User: The target is an LPXTG-site transpeptidase (sortase) family protein from Micrococcaceae.

Target sequence: MDPVAYGEAMGIMYIPRFGENYSVPIASGVGLDVLDKLGLGHYPETGLPGEIGNFALAGHRQSNGKVLDLIHTLVPGDELYVHTADGYYTYEYRDQEIVLPHRTDVLLPVPTRPGVEPSERLLTLTTCWPRFGDEKRIIAYAVMTSWRPLEAGPPAAIADRIAEISRR

Starting nanobody: QWQLVESGGGLVQAGGSLRLSCTASGFTFSDLWMGWYRQTAGNEREWVAVISFNDNTDYADSVKGRFTISRDNAKNTVYLQMNSLKPEDTAVYYCATKRLGLRGKISWGQGTPVTVSS

Predicted structure:
């Protein structure tokens, strides 16, 4: 199974809390060439969707699309959906923290805990370093709750939006 | 390496019940997604039900309320309890499994036929 190449699309993120029309591409890599144009970037050294460990993504909060401008509005129990070539992953938001930009330990397999073997299937959203000097980053953590194959159709919460996108 | 064996199919009258079983061998059950599909002649396989590692379940609209998926991790077995069967439920039923994660692939059983007579 080959890794996704830098800049290649991995899927689409849907977050109903951020709006019924919220749909943001996810691509491999976290360089500005990805984040400024495609939306969310996957940290290539972190896990893939559905794996035990940490599936970590970066996105801008206050510049270039502002794909994570509403990250602070998440509350426990909110659902996040990742639509990939192999199906629909559902994550449930758990908690968040506010950190200074140097805190790379949030990318560990168990965030903030070096050397600990992971047992959860995490999704981590990180706000990237903003172009305009935002000094704090919000880090949101969610835990996978389910997976649906493509032929089962999407979860109801995102079905209308996925149908609109798939007609393209 | 992985083997999935379905059983419990057969002929049943409309309104009746059947319980399908699918036993997996050659792997540890705890990381698997398990599901049931069905197929009629000349058509694509259609999804019926899923049970995930955390026992979350979901069902196709056509069977919701009538079918129940469950599993027994000690026996490495997943079940499909089919109640209130209708002639349109006639199909070959397939068990499927997948290691969760983007890299995981779906593996299929051989199928067990179910016929519901009116």
């Amino acid at each position: 199974m080959d890794p996704v190449a830098y800049g290649e699309a991995m899927g689409i993120m849907y977050i109903p809390r951020f709006g019924e029309n919220y749909s943001v591409p996810i691509a491999s890599g976290v360089g500005l060439d990805v984040l400024d144009k495609l939306g969310l970037g996957h940290y290539p050294e972190t896990g893939l969707p559905g794996e035990i460990g940490n599936f970590a993504l970066a996105g801008h909060r206050q510049s270039n699309g502002k794909v994570l401008d509403l990250i602070h509005t998440l509350v426990p129990g909110d659902e996040l959906y990742v639509h990939t070539a192999d199906g629909y992953y559902t994550y449930e938001y758990r908690d968040q923290e506010i950190v200074l930009p140097h805190r790379t330990d949030v990318l560990l397999p168990v965030p903030t805990r070096p050397g600990v073997e992971p047992s959860e299937r995490l999704l981590t959203l990180t706000t990237c370093w903003p172009r305009f000097g935002d000094e704090k980053r919000i880090i949101a953590y969610a835990v996978m709750t389910s997976w649906r194959p493509l032929e089962a159709g999407p979860p109801a919460a995102i079905a209308d939006r996925i149908a609109e996108i798939s007609r393209r | 390496q992985w083997q999935l064996v379905e059983s419990g199919g057969g002929l049943v009258q409309a309104g009746g019940s059947l319980r399908l079983s699918c036993t997996a061998s050659g792997f540890t059950f705890s990381d698997l997604w398990m599901g049931w599909y069905r197929q009629t002649a000349g058509n694509e396989r259609e999804w019926v039900a899923v049970i995930s590692f955390n026992d979350n379940t979901d069902y196709a609209d056509s069977v919701k309320g009538r079918f129940t998926i469950s599993r027994d991790n000690a026996k490495n077995t997943v079940y499909l309890q089919m109640n209130s069967l209708k002639p349109e439920d006639t199909a070959v039923y397939y068990c499927a499994t997948k290691r969760l994660g983007l890299r995981g692939k779906i593996s299929w059983g051989q199928g067990t036929p179910v016929t519901v007579s009116s």

Model: Every structure and binding effect discussed here is computed rather than measured.

User: Numbering sequentially along each chain, the first round is S52D, in the binder's CDR2. What happens?

Model: Predicted affinity rises, and this becomes the working design. Ser52 has no steady contact, whereas Asp52 rests against target Ser146 and hydrogen-bonds to the backbone of target Trp147. Several neighbouring contacts shift too. The longer, charged side chain seems to anchor CDR2 to this target strand.

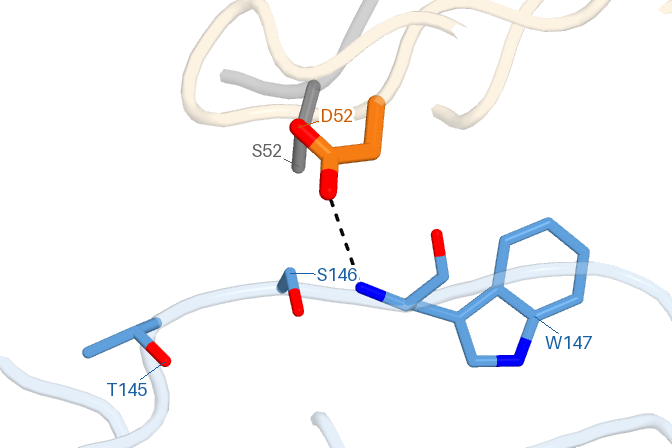
S52D, with the old side chain gray, the new one orange, and target Thr145, Ser146 and Trp147 blue. Here and below, any dashes link polar atoms that lie close in one sampled model; a bond that most other predictions lack is treated as absent in the text.

User: What about N54S, in the same loop?

Model: Predicted affinity falls, so Asn54 stays. Its amide hydrogen-bonds to the backbone of target Thr145, while serine only grazes that residue, probably because it is too short to make the bond.

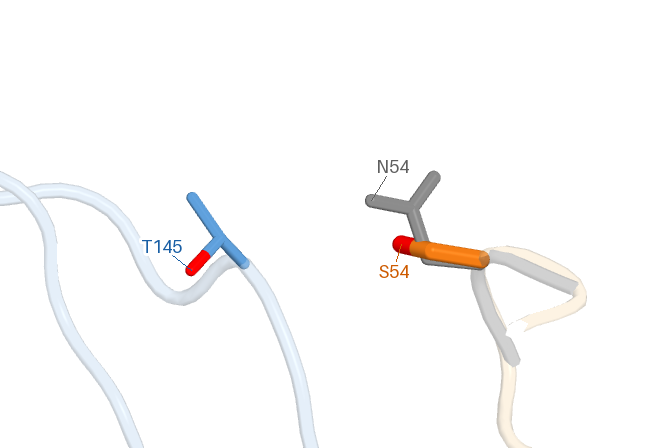
N54S beside target Thr145.

User: How does D58S, further along CDR2, fare?

Model: It raises predicted affinity and joins the working design. Asp58 forms a salt bridge with target Arg148, whereas Ser58 hardly reaches Arg148 or nearby Ala152. Elsewhere, the backbone of binder Gly101 gains a hydrogen bond to target Tyr89. The local contacts don't explain the improvement, though a salt bridge need not repay the cost of stripping water from its charges.

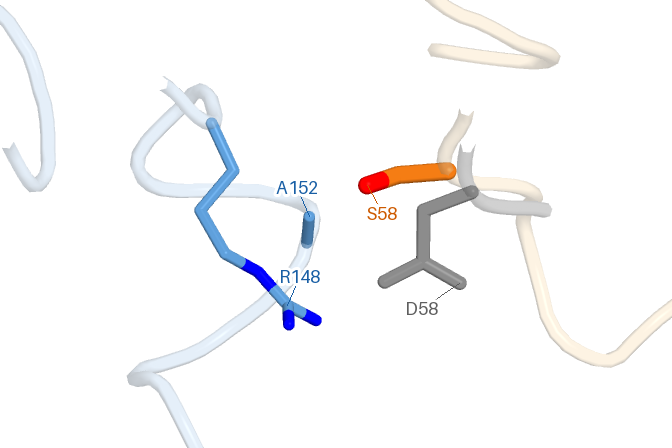
D58S with target Arg148 and Ala152.

User: And D52L?

Model: Predicted affinity falls sharply, and Asp52 is kept. Leucine lies against target Ser146 and Trp147, but its side chain cannot hydrogen-bond to the backbone there. The salt bridge from binder Asp31 to target Arg121 also disappears, along with some packing by binder Val50 and Phe53. Nonpolar contact appears to be a poor substitute for aspartate.

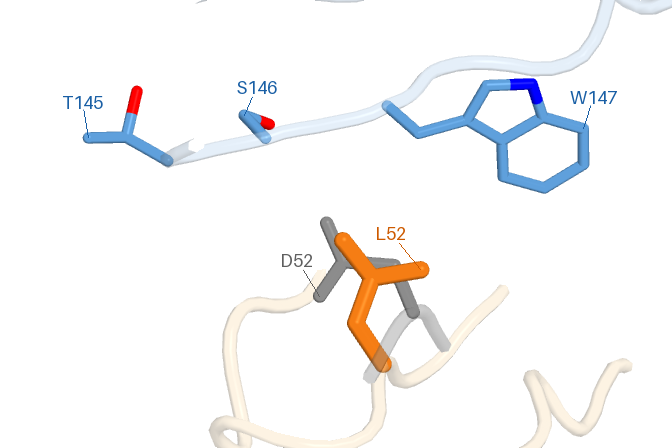
D52L against target Thr145, Ser146 and Trp147.

User: What does D31R do in CDR1?

Model: It lowers predicted affinity and is set aside. Arg31 touches target Ile52 and hydrogen-bonds through its own backbone to target Arg121, but Asp31's salt bridge is gone. Placing one positive charge beside another is a plausible cause.

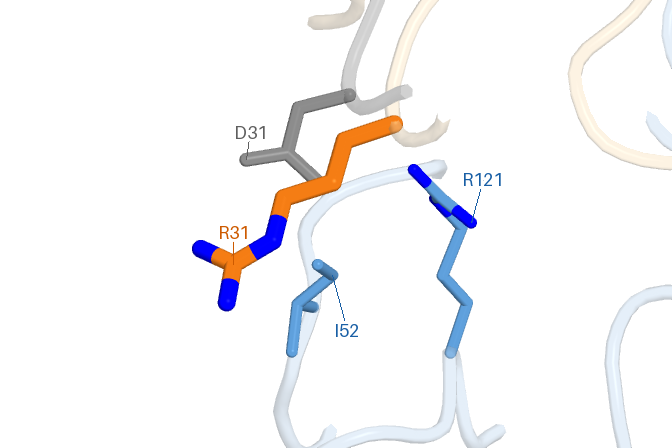
D31R near target Ile52 and Arg121.

User: How about D52N?

Model: There is a large fall in predicted affinity, so the working design is unchanged. Asparagine is close to aspartate in shape, keeps the hydrogen bond to target Trp147 and contacts target Ser146. Among other shifts, binder Tyr37 gains a hydrogen bond to target Glu151, while binder Asp31 loses its salt bridge. The bond to Trp147 is apparently not enough, which suggests that the negative charge matters.

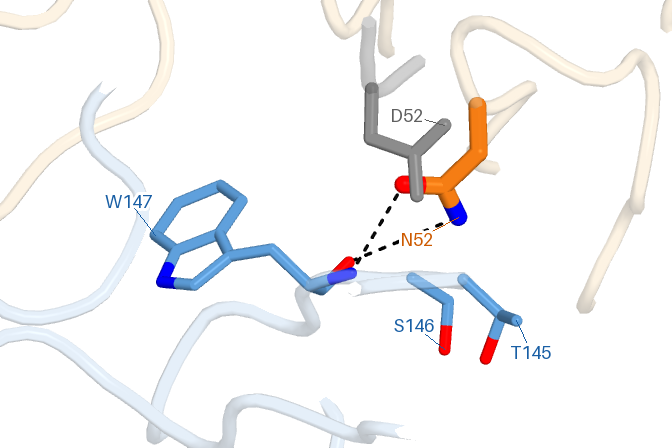
D52N alongside target Thr145, Ser146 and Trp147.

User: The next round is W33P, in CDR1. What is the result?

Model: Predicted affinity rises substantially, and Pro33 is carried forward. Both tryptophan and proline sit against target Trp147. With proline, binder Asp31 adds a backbone hydrogen bond to target Arg121 and binder Leu100 meets target Tyr89, although binder Phe53 leaves target Ser146. Proline's small, rigid ring may hold the loop in a shape that lets its neighbours fit better.

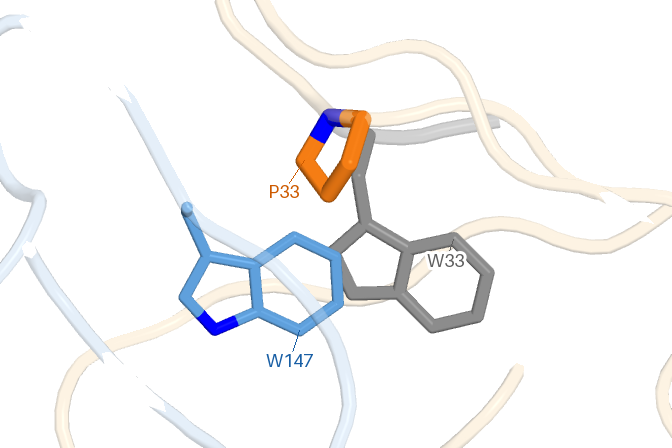
W33P next to target Trp147.

User: What comes of S58T?

Model: Predicted affinity is about the same, and Ser58 remains. With its extra methyl group, threonine makes fuller contact with target Arg148 and Ala152, which serine only brushes, but this brings no evident benefit.

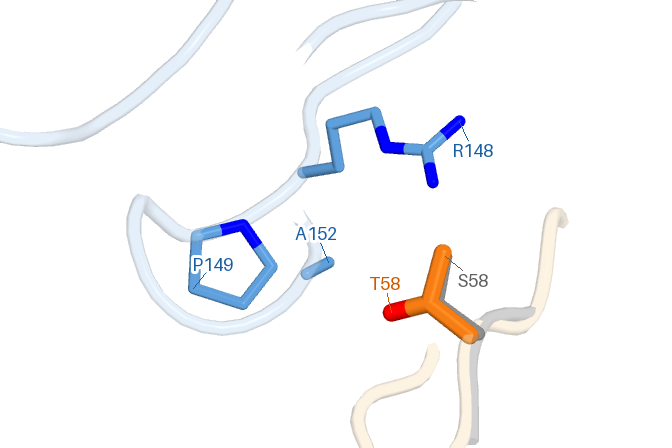
S58T with target Arg148, Pro149 and Ala152.

User: And L102I, in CDR3?

Model: The edit leaves predicted affinity essentially level, so Leu102 stays. Leucine contacts target Pro3, Met10, Thr84 and Ala85, while isoleucine contacts Met10, Pro49 and Thr84. Both hydrogen-bond through their backbone to target Asp86. This largely nonpolar patch seems to accept either branching pattern.

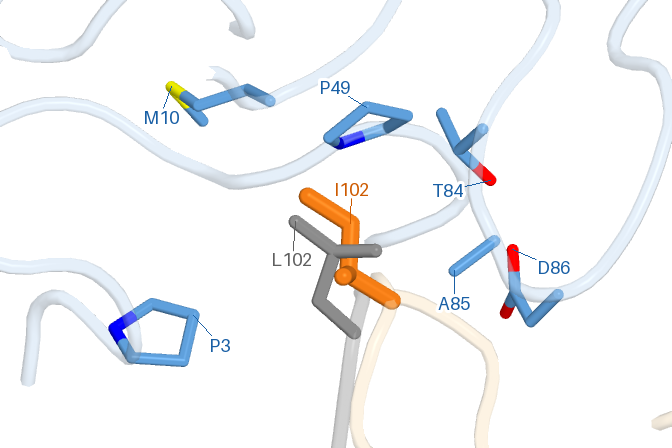
L102I among target Pro3, Met10, Pro49, Thr84, Ala85 and Asp86.

User: Back in CDR2, what about N54D?

Model: Predicted affinity falls, and the edit is dropped. Asp54 only skims target Met144 and Thr145. The hydrogen bond to the Thr145 backbone is lost, as is binder Phe53's contact with that residue. Aspartate lacks asparagine's donor group, so together with the serine result this suggests a need for a donor with enough reach.

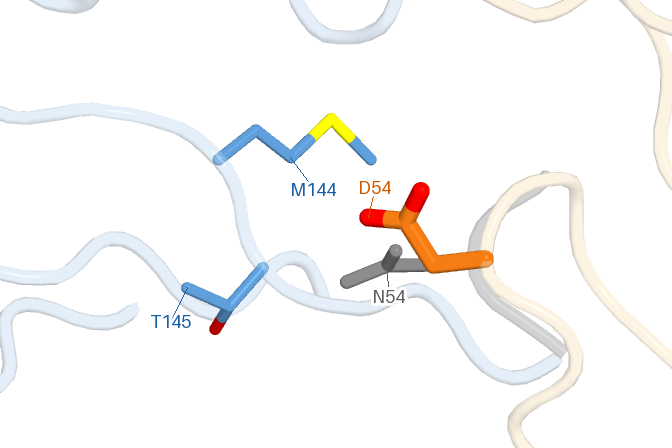
N54D beside target Met144 and Thr145.

User: How does D31E compare with the working design?

Model: Predicted affinity hardly moves, and Asp31 is retained. Glu31 keeps the backbone hydrogen bond to target Arg121 and touches target Ile52, but makes no salt bridge. That bridge therefore looks dispensable, and arginine's earlier penalty more likely reflects its positive charge or bulk.

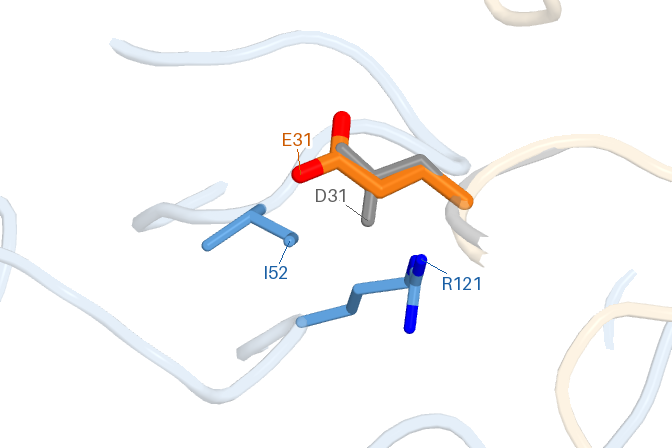
D31E near target Ile52 and Arg121.

User: What happens with G101N, in CDR3?

Model: There is no clear change in predicted affinity, so Gly101 stays. Glycine's backbone hydrogen-bonds to target Pro49, Asp86 and Tyr89, and Asn101 keeps only the bond to Asp86. Gains elsewhere may compensate, including a hydrogen bond from binder Tyr37 to target Glu151 and contact between binder Lys98 and target Trp147.

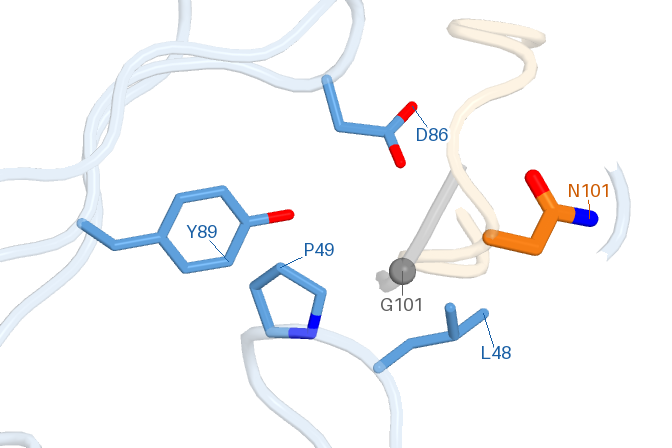
G101N with target Leu48, Pro49, Asp86 and Tyr89.

User: And D52Q, in CDR2?

Model: Predicted affinity falls steeply, leaving Asp52 in place. Glutamine preserves the hydrogen bond to the backbone of target Trp147 and leans on both that residue and Ser146, yet binder Phe53, Asn56 and Leu102 each lose a contact. Its length may disturb the fit, but what serine, leucine, asparagine and glutamine all lack is a negative charge. That explanation remains an inference, since Asp52 shows no salt bridge to the target.

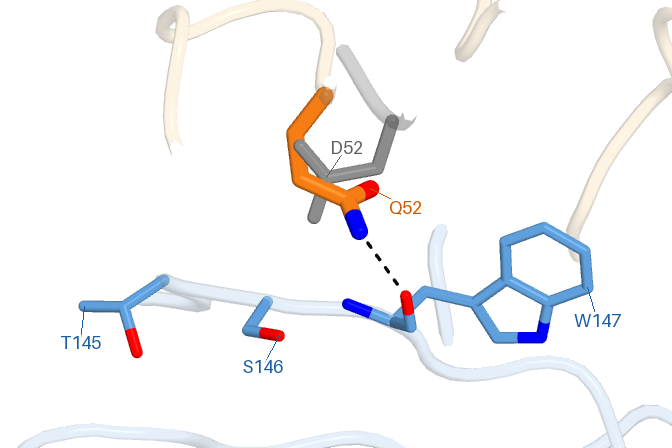
D52Q against target Thr145, Ser146 and Trp147.

User: What does N56S do in that loop?

Model: It brings predicted affinity down, so the working design keeps Asn56. Asparagine hydrogen-bonds to the backbone of target Thr145 and rests on target Ser146, whereas serine makes only glancing contact with Ser146. Binder Phe53 and Leu102 also lose a contact apiece. As at binder position 54, serine is probably too short.

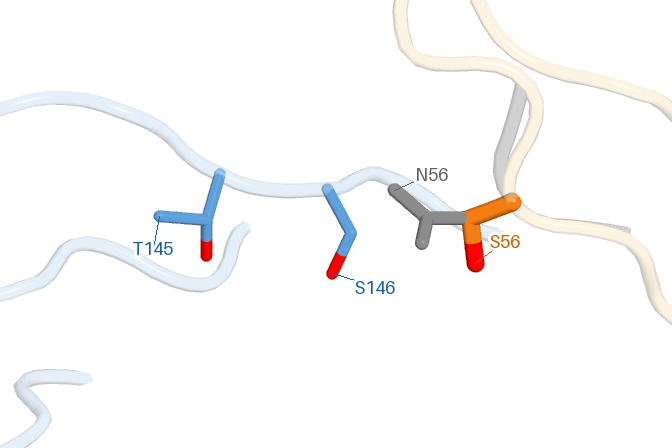
N56S beside target Thr145 and Ser146.

User: How does P33L turn out?

Model: Predicted affinity falls, and Pro33 stays. Leucine still touches target Trp147, and CDR3 picks up some contacts. However, backbone hydrogen bonds are lost from binder Asp31 to target Arg121 and from binder Gly101 to target Pro49. Since tryptophan, leucine and proline all reach Trp147, proline's advantage may lie in how it shapes the loop.

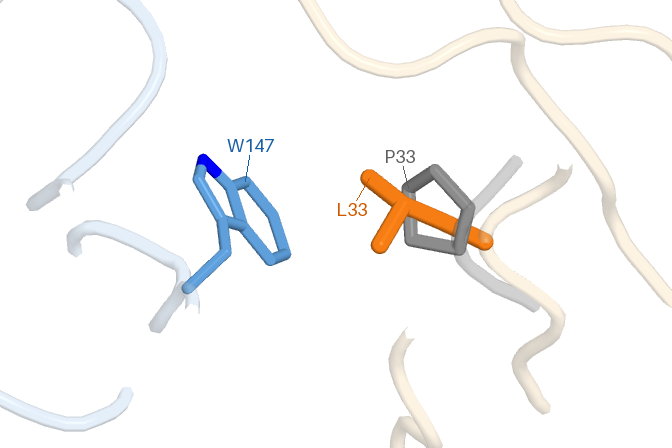
P33L next to target Trp147.

User: What about L100Y, in CDR3?

Model: Predicted affinity holds roughly steady, and Leu100 is kept. Tyrosine retains leucine's contacts with target Gly50, Tyr89 and Trp147 and extends to Arg121 and Met144, while binder Leu102 loses its backbone hydrogen bond to target Asp86. There seems to be room for a ring, but no net reward.

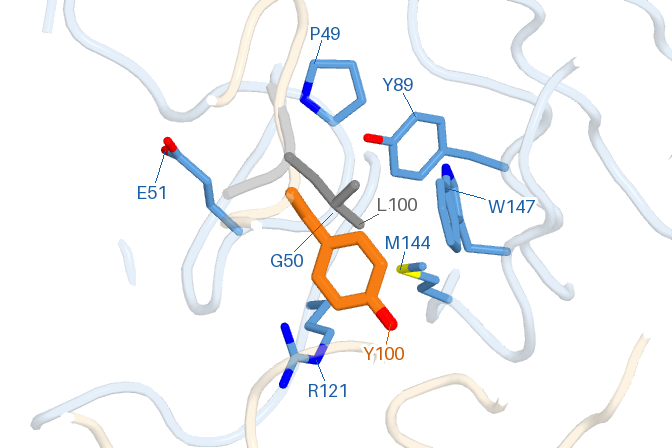
L100Y among target Gly50, Tyr89, Arg121, Met144 and Trp147.

User: Which design is best overall?

Model: The working design carrying W33P, S52D and D58S is best. Its predicted affinity is far above that of the start, and its interface is modelled with confidence.

Final sequence: QWQLVESGGGLVQAGGSLRLSCTASGFTFSDLPMGWYRQTAGNEREWVAVIDFNDNTSYADSVKGRFTISRDNAKNTVYLQMNSLKPEDTAVYYCATKRLGLRGKISWGQGTPVTVSS

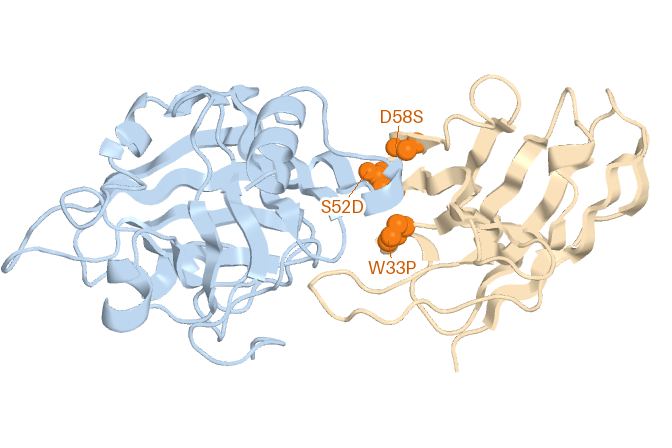
The whole final complex, with the target pale blue, the binder pale orange and the side chains that differ from the start as orange spheres.

User: What does this target want from a binder?

Model: The predictions favor a CDR2 that hydrogen-bonds to the backbone of the target strand from Thr145 to Trp147, using aspartate at binder position 52 and asparagine at 54 and 56. In CDR1, they favor proline at 33 against target Trp147 and either acidic residue at 31 near target Arg121. At binder position 58, they prefer small, neutral serine or threonine to aspartate.

CDR3 supplies nonpolar packing through Leu100 and Leu102, where tyrosine and isoleucine, respectively, are tolerated. Binder Lys98 and Arg103 form salt bridges with target Asp86 and Glu151's distant counterpart Glu51, and binder Trp47, Val50 and Phe53 add packing, though no round tests these positions.

Above all, the predictions argue against a neutral replacement for binder Asp52, even one that keeps its hydrogen bond. They also disfavor serine at 54 or 56, aspartate at 54, arginine at 31, and tryptophan or leucine at 33.